Nanobody designs against an Actinomadura YbaK domain protein

The target was the YbaK/aminoacyl-tRNA synthetase-associated domain-containing protein from Actinomadura.

Target sequence: MKDALTIHRALLERETLHEIVRLPAAIAHADELPRSLGLPAGRCLVTRVYACNDVHRGSRFLVGVIVPAGVRPPAERVRLAVGARLIRPARPDLVNTVTEYAAGLVCPLLLPESMPLLIDEETVGELPVDDVVYTATGEASTALGIRALDLFALSGAKPVDLRNGRMTGDHDPGAGPGPREIGQIAKPRAREQAAGKAAGQAAGSATSGRARLTLPR

Starting nanobody, numbered sequentially along the chain: QVQLVESGGGSVQPGGSLRLSCVVSGYTFSSLDKGWFRQVPGKGLEWVSGIDGDDDSTYYADSVKGRFTISQDNAKNTVYLQMNSLKPEDTAMYYCAADLWGFISGYSYEYWGKGTQVTVSS

A model of the two together, with the target as the first chain:
Amino acid sequence: MKDALTIHRALLERETLHEIVRLPAAIAHADELPRSLGLPAGRCLVTRVYACNDVHRGSRFLVGVIVPAGVRPPAERVRLAVGARLIRPARPDLVNTVTEYAAGLVCPLLLPESMPLLIDEETVGELPVDDVVYTATGEASTALGIRALDLFALSGAKPVDLRNGRMTGDHDPGAGPGPREIGQIAKPRAREQAAGKAAGQAAGSATSGRARLTLPR
Amino acid sequence: QVQLVESGGGSVQPGGSLRLSCVVSGYTFSSLDKGWFRQVPGKGLEWVSGIDGDDDSTYYADSVKGRFTISQDNAKNTVYLQMNSLKPEDTAMYYCAADLWGFISGYSYEYWGKGTQVTVSS
């Protein structure tokens, strides 16, 4: 599992100024960071993770969305931004397996290169250029403090308009019965998957594969 | 390694019943969604039924609704498909599938069994 040491080593290699902060009490979710650190929610960023089904590529993928603590982007806006047919909140075990971070504590750094990472354009416009923001490290006892500009640049997040959701999806895309999925039902991908456990189940979902880091200019 | 082993297939006359079983191993059973699919020779794969691993919600294709029942037993790591009022058009290879991604009625399940044959004929 990725943790504060993993992140720290990567940022040292990039010569990026940062700090690993020890929290006064263990947290279960990055939404707790403002209370834990005594900071405004706008200084604490959360990476929310969604599972997507992409008919075009015949594959499934996770997408990360960077938002301020306490903010939930409308799932339909996220679905449209990545061109997915179906979207839902990613299950914790899937997040753990694919990102190698503990679910709820995902850092936007060192994510798989195949995993899209979005940030709300309004959030980008509100980021303090020289100020430090805080985010999760994959572990309950620490937080990453880093300049907002460096986090945005190194994460490689794509700015997208996610705030128009008040009209269509300001409710939690949680785990209700029936289709928790939003979008159109995908057609069968069929027989290749009926052949059983190909190593391919690791290729798309489990990944200690190449990590997402972008070089600063 | 996630493995799925189906059983309970066979031959039955129209109007008869069969119960398929699928034992799932190699992962926490309750964390997986389970589904049943079928394939008639020369036709595409058809989703039949699914069950949510967390809350036991059940889902059915219109073609089997009211006749088939999916259920699961977490203590035995087993998912079942009770098939009643069987028709000749239910003749197919039936596959058990399991998935972490949560698209229960979707066709992109990650783990698959080898299938069990169901034949409905007079």

Every structure and change in binding described here was computed, not measured.

The first design introduced G102A in the binder's CDR3, and the result was a decline in predicted binding. In the parent sequence, the backbone of G102 hydrogen-bonded to R88 on a target strand. The alanine variant could not be placed reliably, so its contacts were unknown. Glycine allows close approaches and unusual backbone angles, and even a methyl group may have interfered. The swap was dropped.

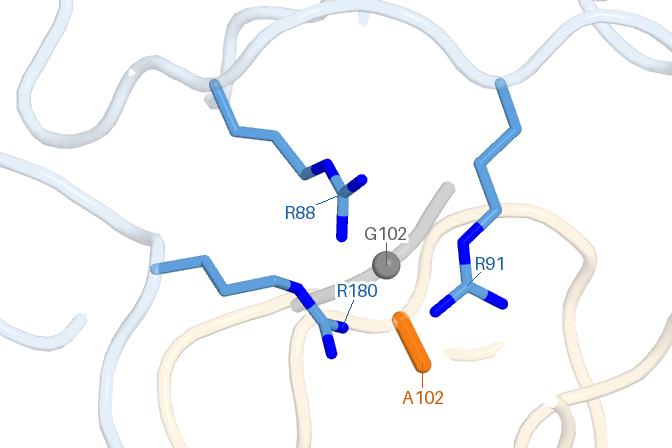
G102A laid onto the earlier pose, with the old residue in gray, the new side chain in orange and target R88, R91 and R180 in blue. Dashes in these pictures mark polar contacts in a single prediction; the text goes by what most predictions agree on, which may be fewer bonds.

D55S in CDR2 and W101D in CDR3 together made predicted binding weaker. Binder D55 had only grazed target A175, whereas W101 had rested against target A51, R60, F61, L62 and L94. No dependable pose emerged for the variant. Putting a small charged group on that largely hydrophobic patch was the likelier cause, although the swaps were not separated. Neither was kept.

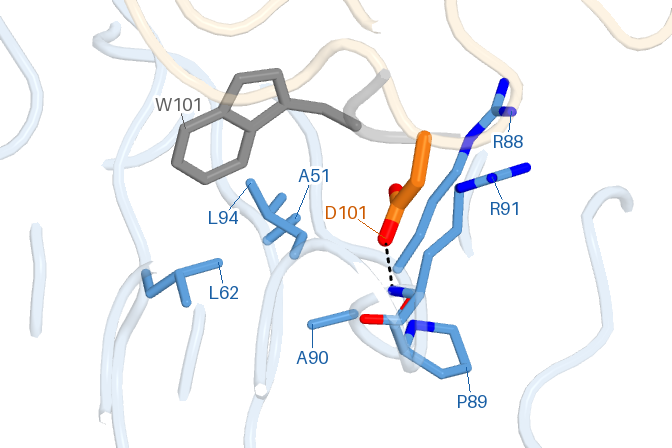
W101D with target A51, L62, R88, R91 and L94.

The consequence of S108W in CDR3 was weakened binding in the model. The serine had hydrogen-bonded to target N53 and lain against target R60, which it also bonded through its backbone. The variant's position was uncertain, but tryptophan lacks the hydroxyl and was plausibly too bulky for this spot. Serine stayed.

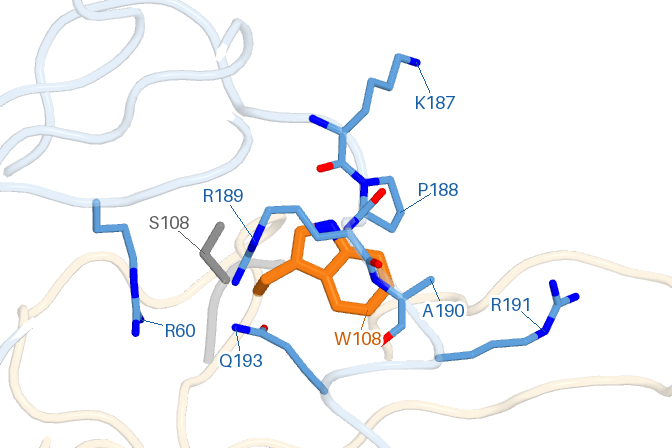
S108W laid onto the earlier pose, with target R60, K187, P188 and R191.

For the D33E variant, altered in CDR1, predicted affinity fell relative to the parent sequence. Binder D33 had formed a salt bridge with R91 in a target loop, and the glutamate version gave no trustworthy complex. Since the charge was unchanged, the extra methylene may have carried the carboxylate out of position. The swap was discarded.

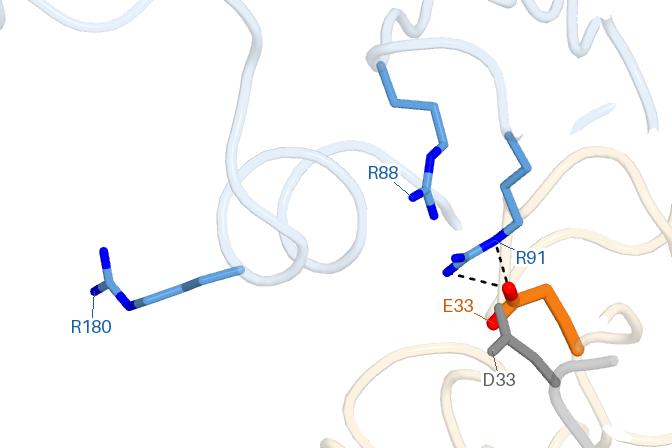
D33E with target R88, R91 and R180.

Once the binder acquired G53A in CDR2, the complex was predicted to be more stable. The glycine had made no steady contact, and the alanine only brushed target R91, but the pose shifted. Binder D54 gained salt bridges with target R88 and R91, and the backbone of binder L100 gained a hydrogen bond to R91. Meanwhile, binder G102 lost its bond to target R88, and binder Y107 left target K187. Alanine may have helped indirectly, by restricting CDR2 to a shape that presented D54 to the arginines. This design became the parent sequence.

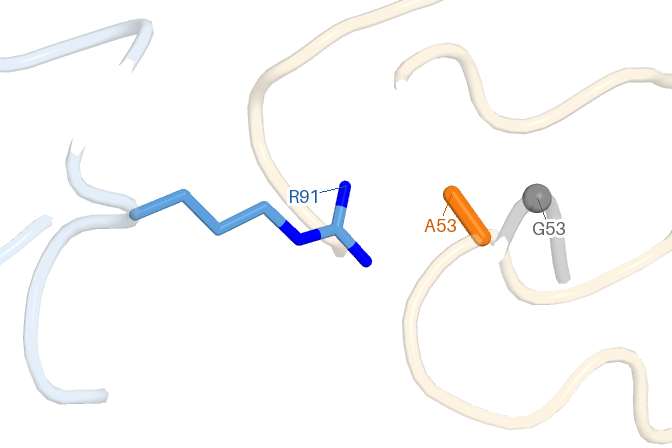
G53A beside target R91, with the old binder laid onto the new pose.

If tested, G102N would be expected to come out far behind the new parent sequence. In that parent, binder G102 only skimmed target R88 and R91, and the asparagine variant had no reliable placement. Such light contacts did not explain so large a loss. Taken with the alanine result, it suggested that CDR3 needed glycine's small size or flexibility here, and glycine was retained.

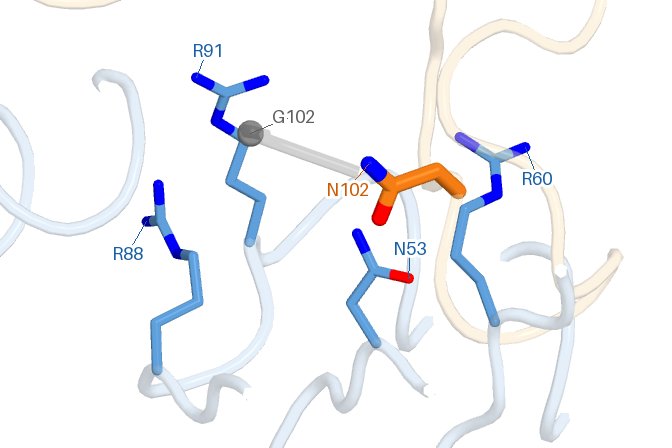
G102N laid onto the earlier pose, with target N53, R60, R88 and R91.

Introducing F103V in CDR3 brought a large decline in predicted binding. The phenylalanine had lain across the target's strands at A51, C52, N53, L86 and R88. With valine, the model settled on no clear arrangement. Valine is hydrophobic too, but it is short and branched and probably could not cover the same surface as a flat ring. The parent sequence stood.

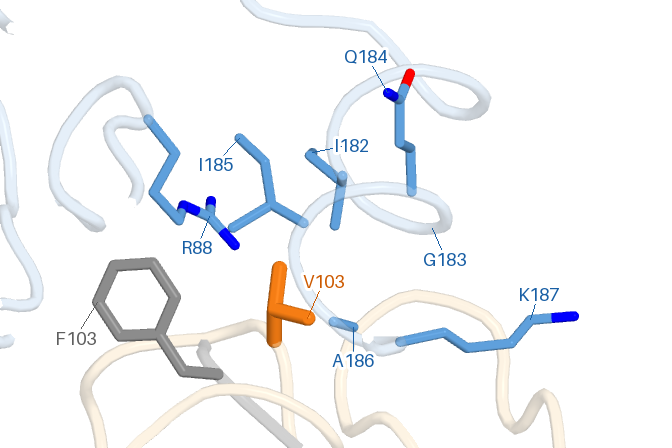
F103V laid onto the earlier pose, with target R88 and I182 through K187.

D54T in CDR2 made modelled binding weaker. The aspartate's salt bridges with target R88 and R91 gave way to a hydrogen bond from threonine to R91. As the pose moved, binder G102 regained its backbone bond to target R88, while binder L100 lost its bond to target R91 and binder S108 its bond to the backbone of target G58. A neutral hydroxyl was apparently a poor substitute for negative charge beside these arginines, and D54 stayed.

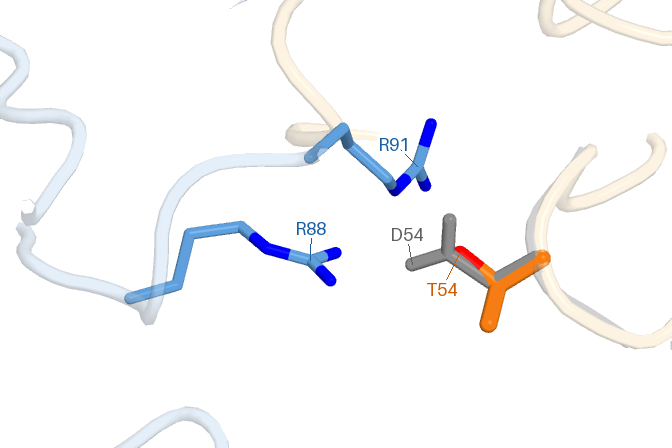
D54T beside target R88 and R91, with the old binder laid onto the new pose.

The predicted consequence of pairing S105T with G106E in CDR3 was greatly strengthened binding. Binder G106 had had no steady partner, whereas E106 formed a salt bridge with target R85 and leaned on target L86. At binder position 105, contact with target P188 faded to a light touch. The pose shifted, and binder S108 lost its hydrogen bond to the backbone of target G58. Glutamate, with a charged tip on a short nonpolar stem, suited the adjacent arginine and leucine, but neither swap was made alone, so the gain belonged to the pair. Both joined G53A in the parent sequence.

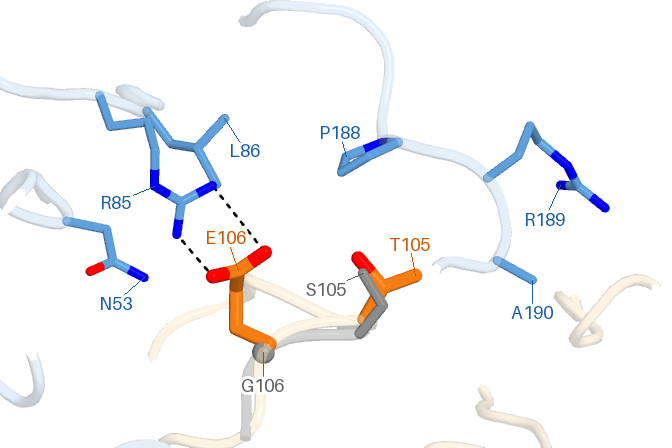
S105T and G106E with target N53, R85, L86 and P188, the old binder laid onto the new pose.

For the design carrying W101Y and Y107R in CDR3, computed affinity fell below that of the parent sequence. Tyrosine at 101 kept target R60, F61 and L94 but no longer reached A51 or L62. Arginine at 107 kept the old contacts with target Q193 and A194 and added hydrogen bonds to the target backbone at R191 and Q193. Binder L100 also settled against target L94, and binder T105 against target P188. The smaller ring's poorer coverage may have outweighed these additions, though the arginine could also have contributed to the loss. Neither swap was carried forward.

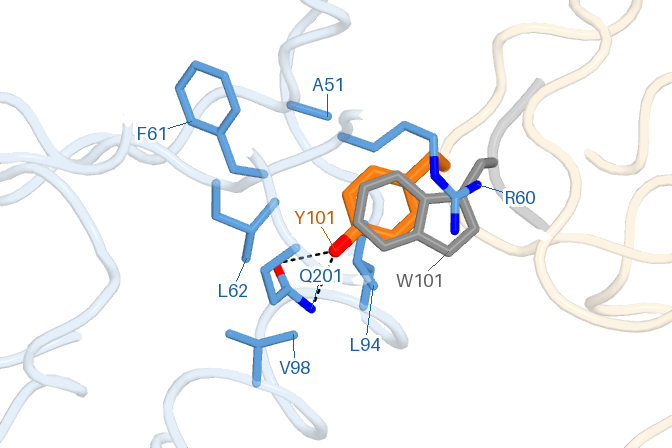
W101Y with target A51, R60, F61, L62 and L94.

With F103G in the binder, the complex was predicted to be far less stable. The swap removed the ring that had covered target A51, C52, N53, L86, I87 and R88, and no credible pose remained. Glycine may also have loosened the loop, but the similar result with valine pointed to the missing ring as the common cause. Phenylalanine was kept.

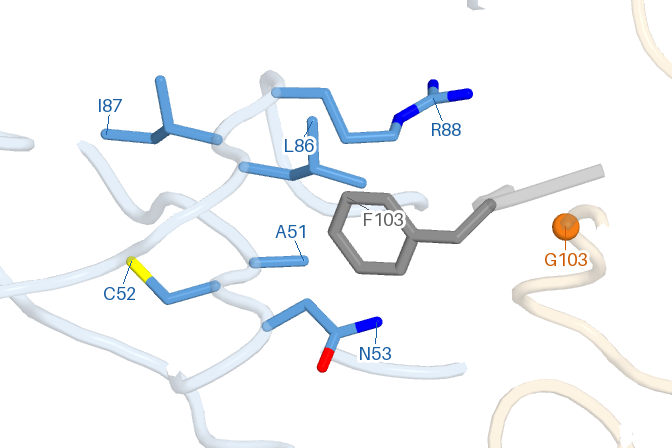
F103G laid onto the earlier pose, with target A51, C52, N53, L86, I87 and R88.

In a test, L100P in CDR3 would be expected to finish ahead of the parent sequence. Leucine's backbone hydrogen bond to target R91 was replaced by contact between the proline and L94 on a target helix. In the shifted pose, CDR1 engaged more closely: binder Y27 met target D93 and hydrogen-bonded to the backbone of L94, and the backbone of binder S31 bonded to target R91. Binder S108 no longer nestled against target R60. Proline restricts the backbone and may have held CDR3 in a shape that favored this seating. The swap entered the parent sequence.

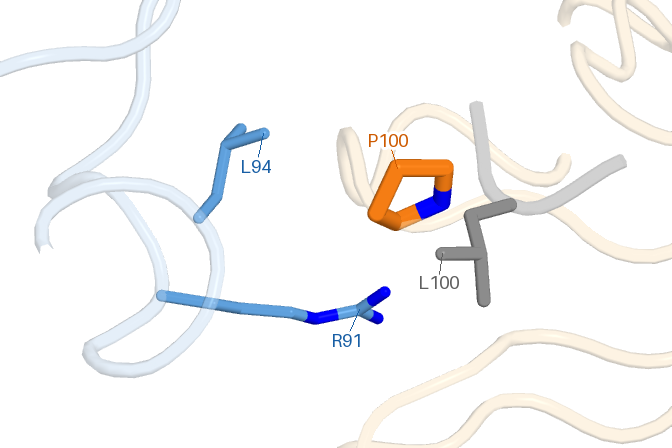
L100P with target R91 and L94.

Introducing I104F and T105L in CDR3 gave essentially no shift in predicted binding. Position 104 had no steady target contact with either side chain. Leucine at 105 reached target I185 in an altered pose, where threonine had lacked a lasting partner. The added hydrophobic bulk seemed to lie outside the core of the interface, and the swaps were not adopted.

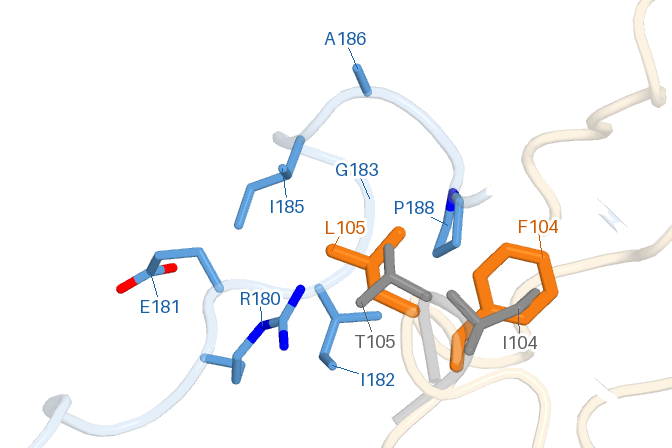
I104F and T105L with target E181, I182, I185 and P188, the old binder laid onto the new pose.

S31G in CDR1 made little difference to predicted binding. The serine had rested on target D93, hydrogen-bonded to it, and bonded through its backbone to target R91; glycine only grazed those residues. The pose moved and binder D52 gained a salt bridge with target K187. Either that compensated or the serine's contacts had been worth little. The parent sequence kept S31.

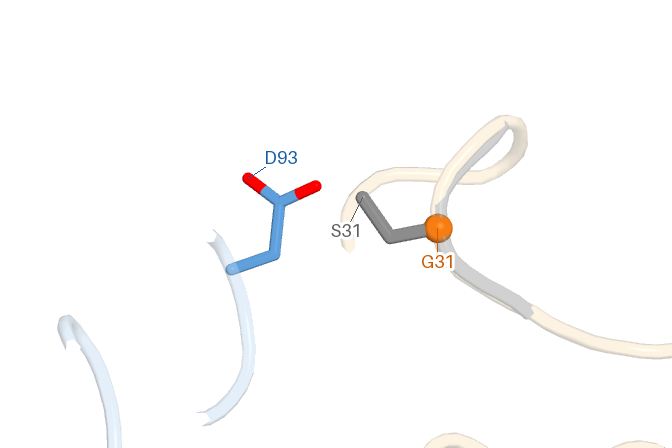
S31G beside target D93, with the old binder laid onto the new pose.

The modelled consequence of T105R in CDR3 was roughly preserved binding. Unlike the unengaged threonine, arginine hydrogen-bonded to the backbone of target G178, and a change of pose brought binder Y107 against target I185. As with leucine at this position, a new contact with the target's C-terminal stretch appeared to add little. The swap was left out.

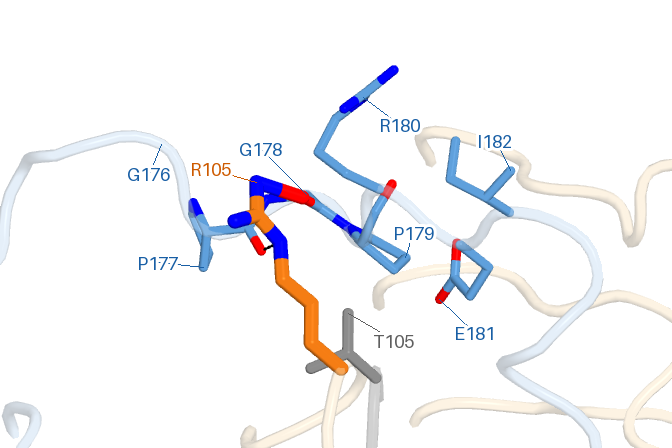
T105R with target G176 through I182.

The best design overall carried G53A, L100P, S105T and G106E. It was predicted to bind far better than the starting nanobody, and its interface was modelled with confidence.

Final sequence: QVQLVESGGGSVQPGGSLRLSCVVSGYTFSSLDKGWFRQVPGKGLEWVSGIDADDDSTYYADSVKGRFTISQDNAKNTVYLQMNSLKPEDTAMYYCAADPWGFITEYSYEYWGKGTQVTVSS

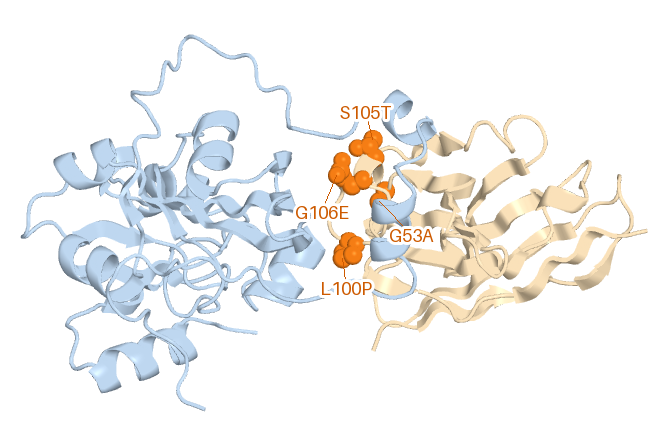
The whole final complex, with the target in pale blue, the binder in pale orange and the side chains that differ from the start as orange spheres.

The predictions favored a binder with large aromatic side chains in CDR3: W101 on the target patch formed by A51, R60, F61, L62 and L94, and F103 across the target strands at A51 to N53 and L86 to R88, with glycine between them at binder position 102. Around this core they favored acidic side chains facing the target's arginines, with binder D33 and D52 at R91, D54 at R88 and R91, D99 at R60 and E106 at R85. Of these, D52 and D99 were never varied, and E106 arrived only alongside T105. Alanine at binder position 53 and proline at 100 helped, probably by shaping their loops.

The predictions argued against shrinking either aromatic residue, adding a side chain at binder position 102, lengthening D33, neutralizing D54 or placing a bulky ring at 108, although W101 was only ever changed alongside another swap. The swaps at binder position 31 and to larger residues at 104 and 105 were tolerated, but their extra contacts with the target's C-terminal stretch brought no net gain in predicted binding.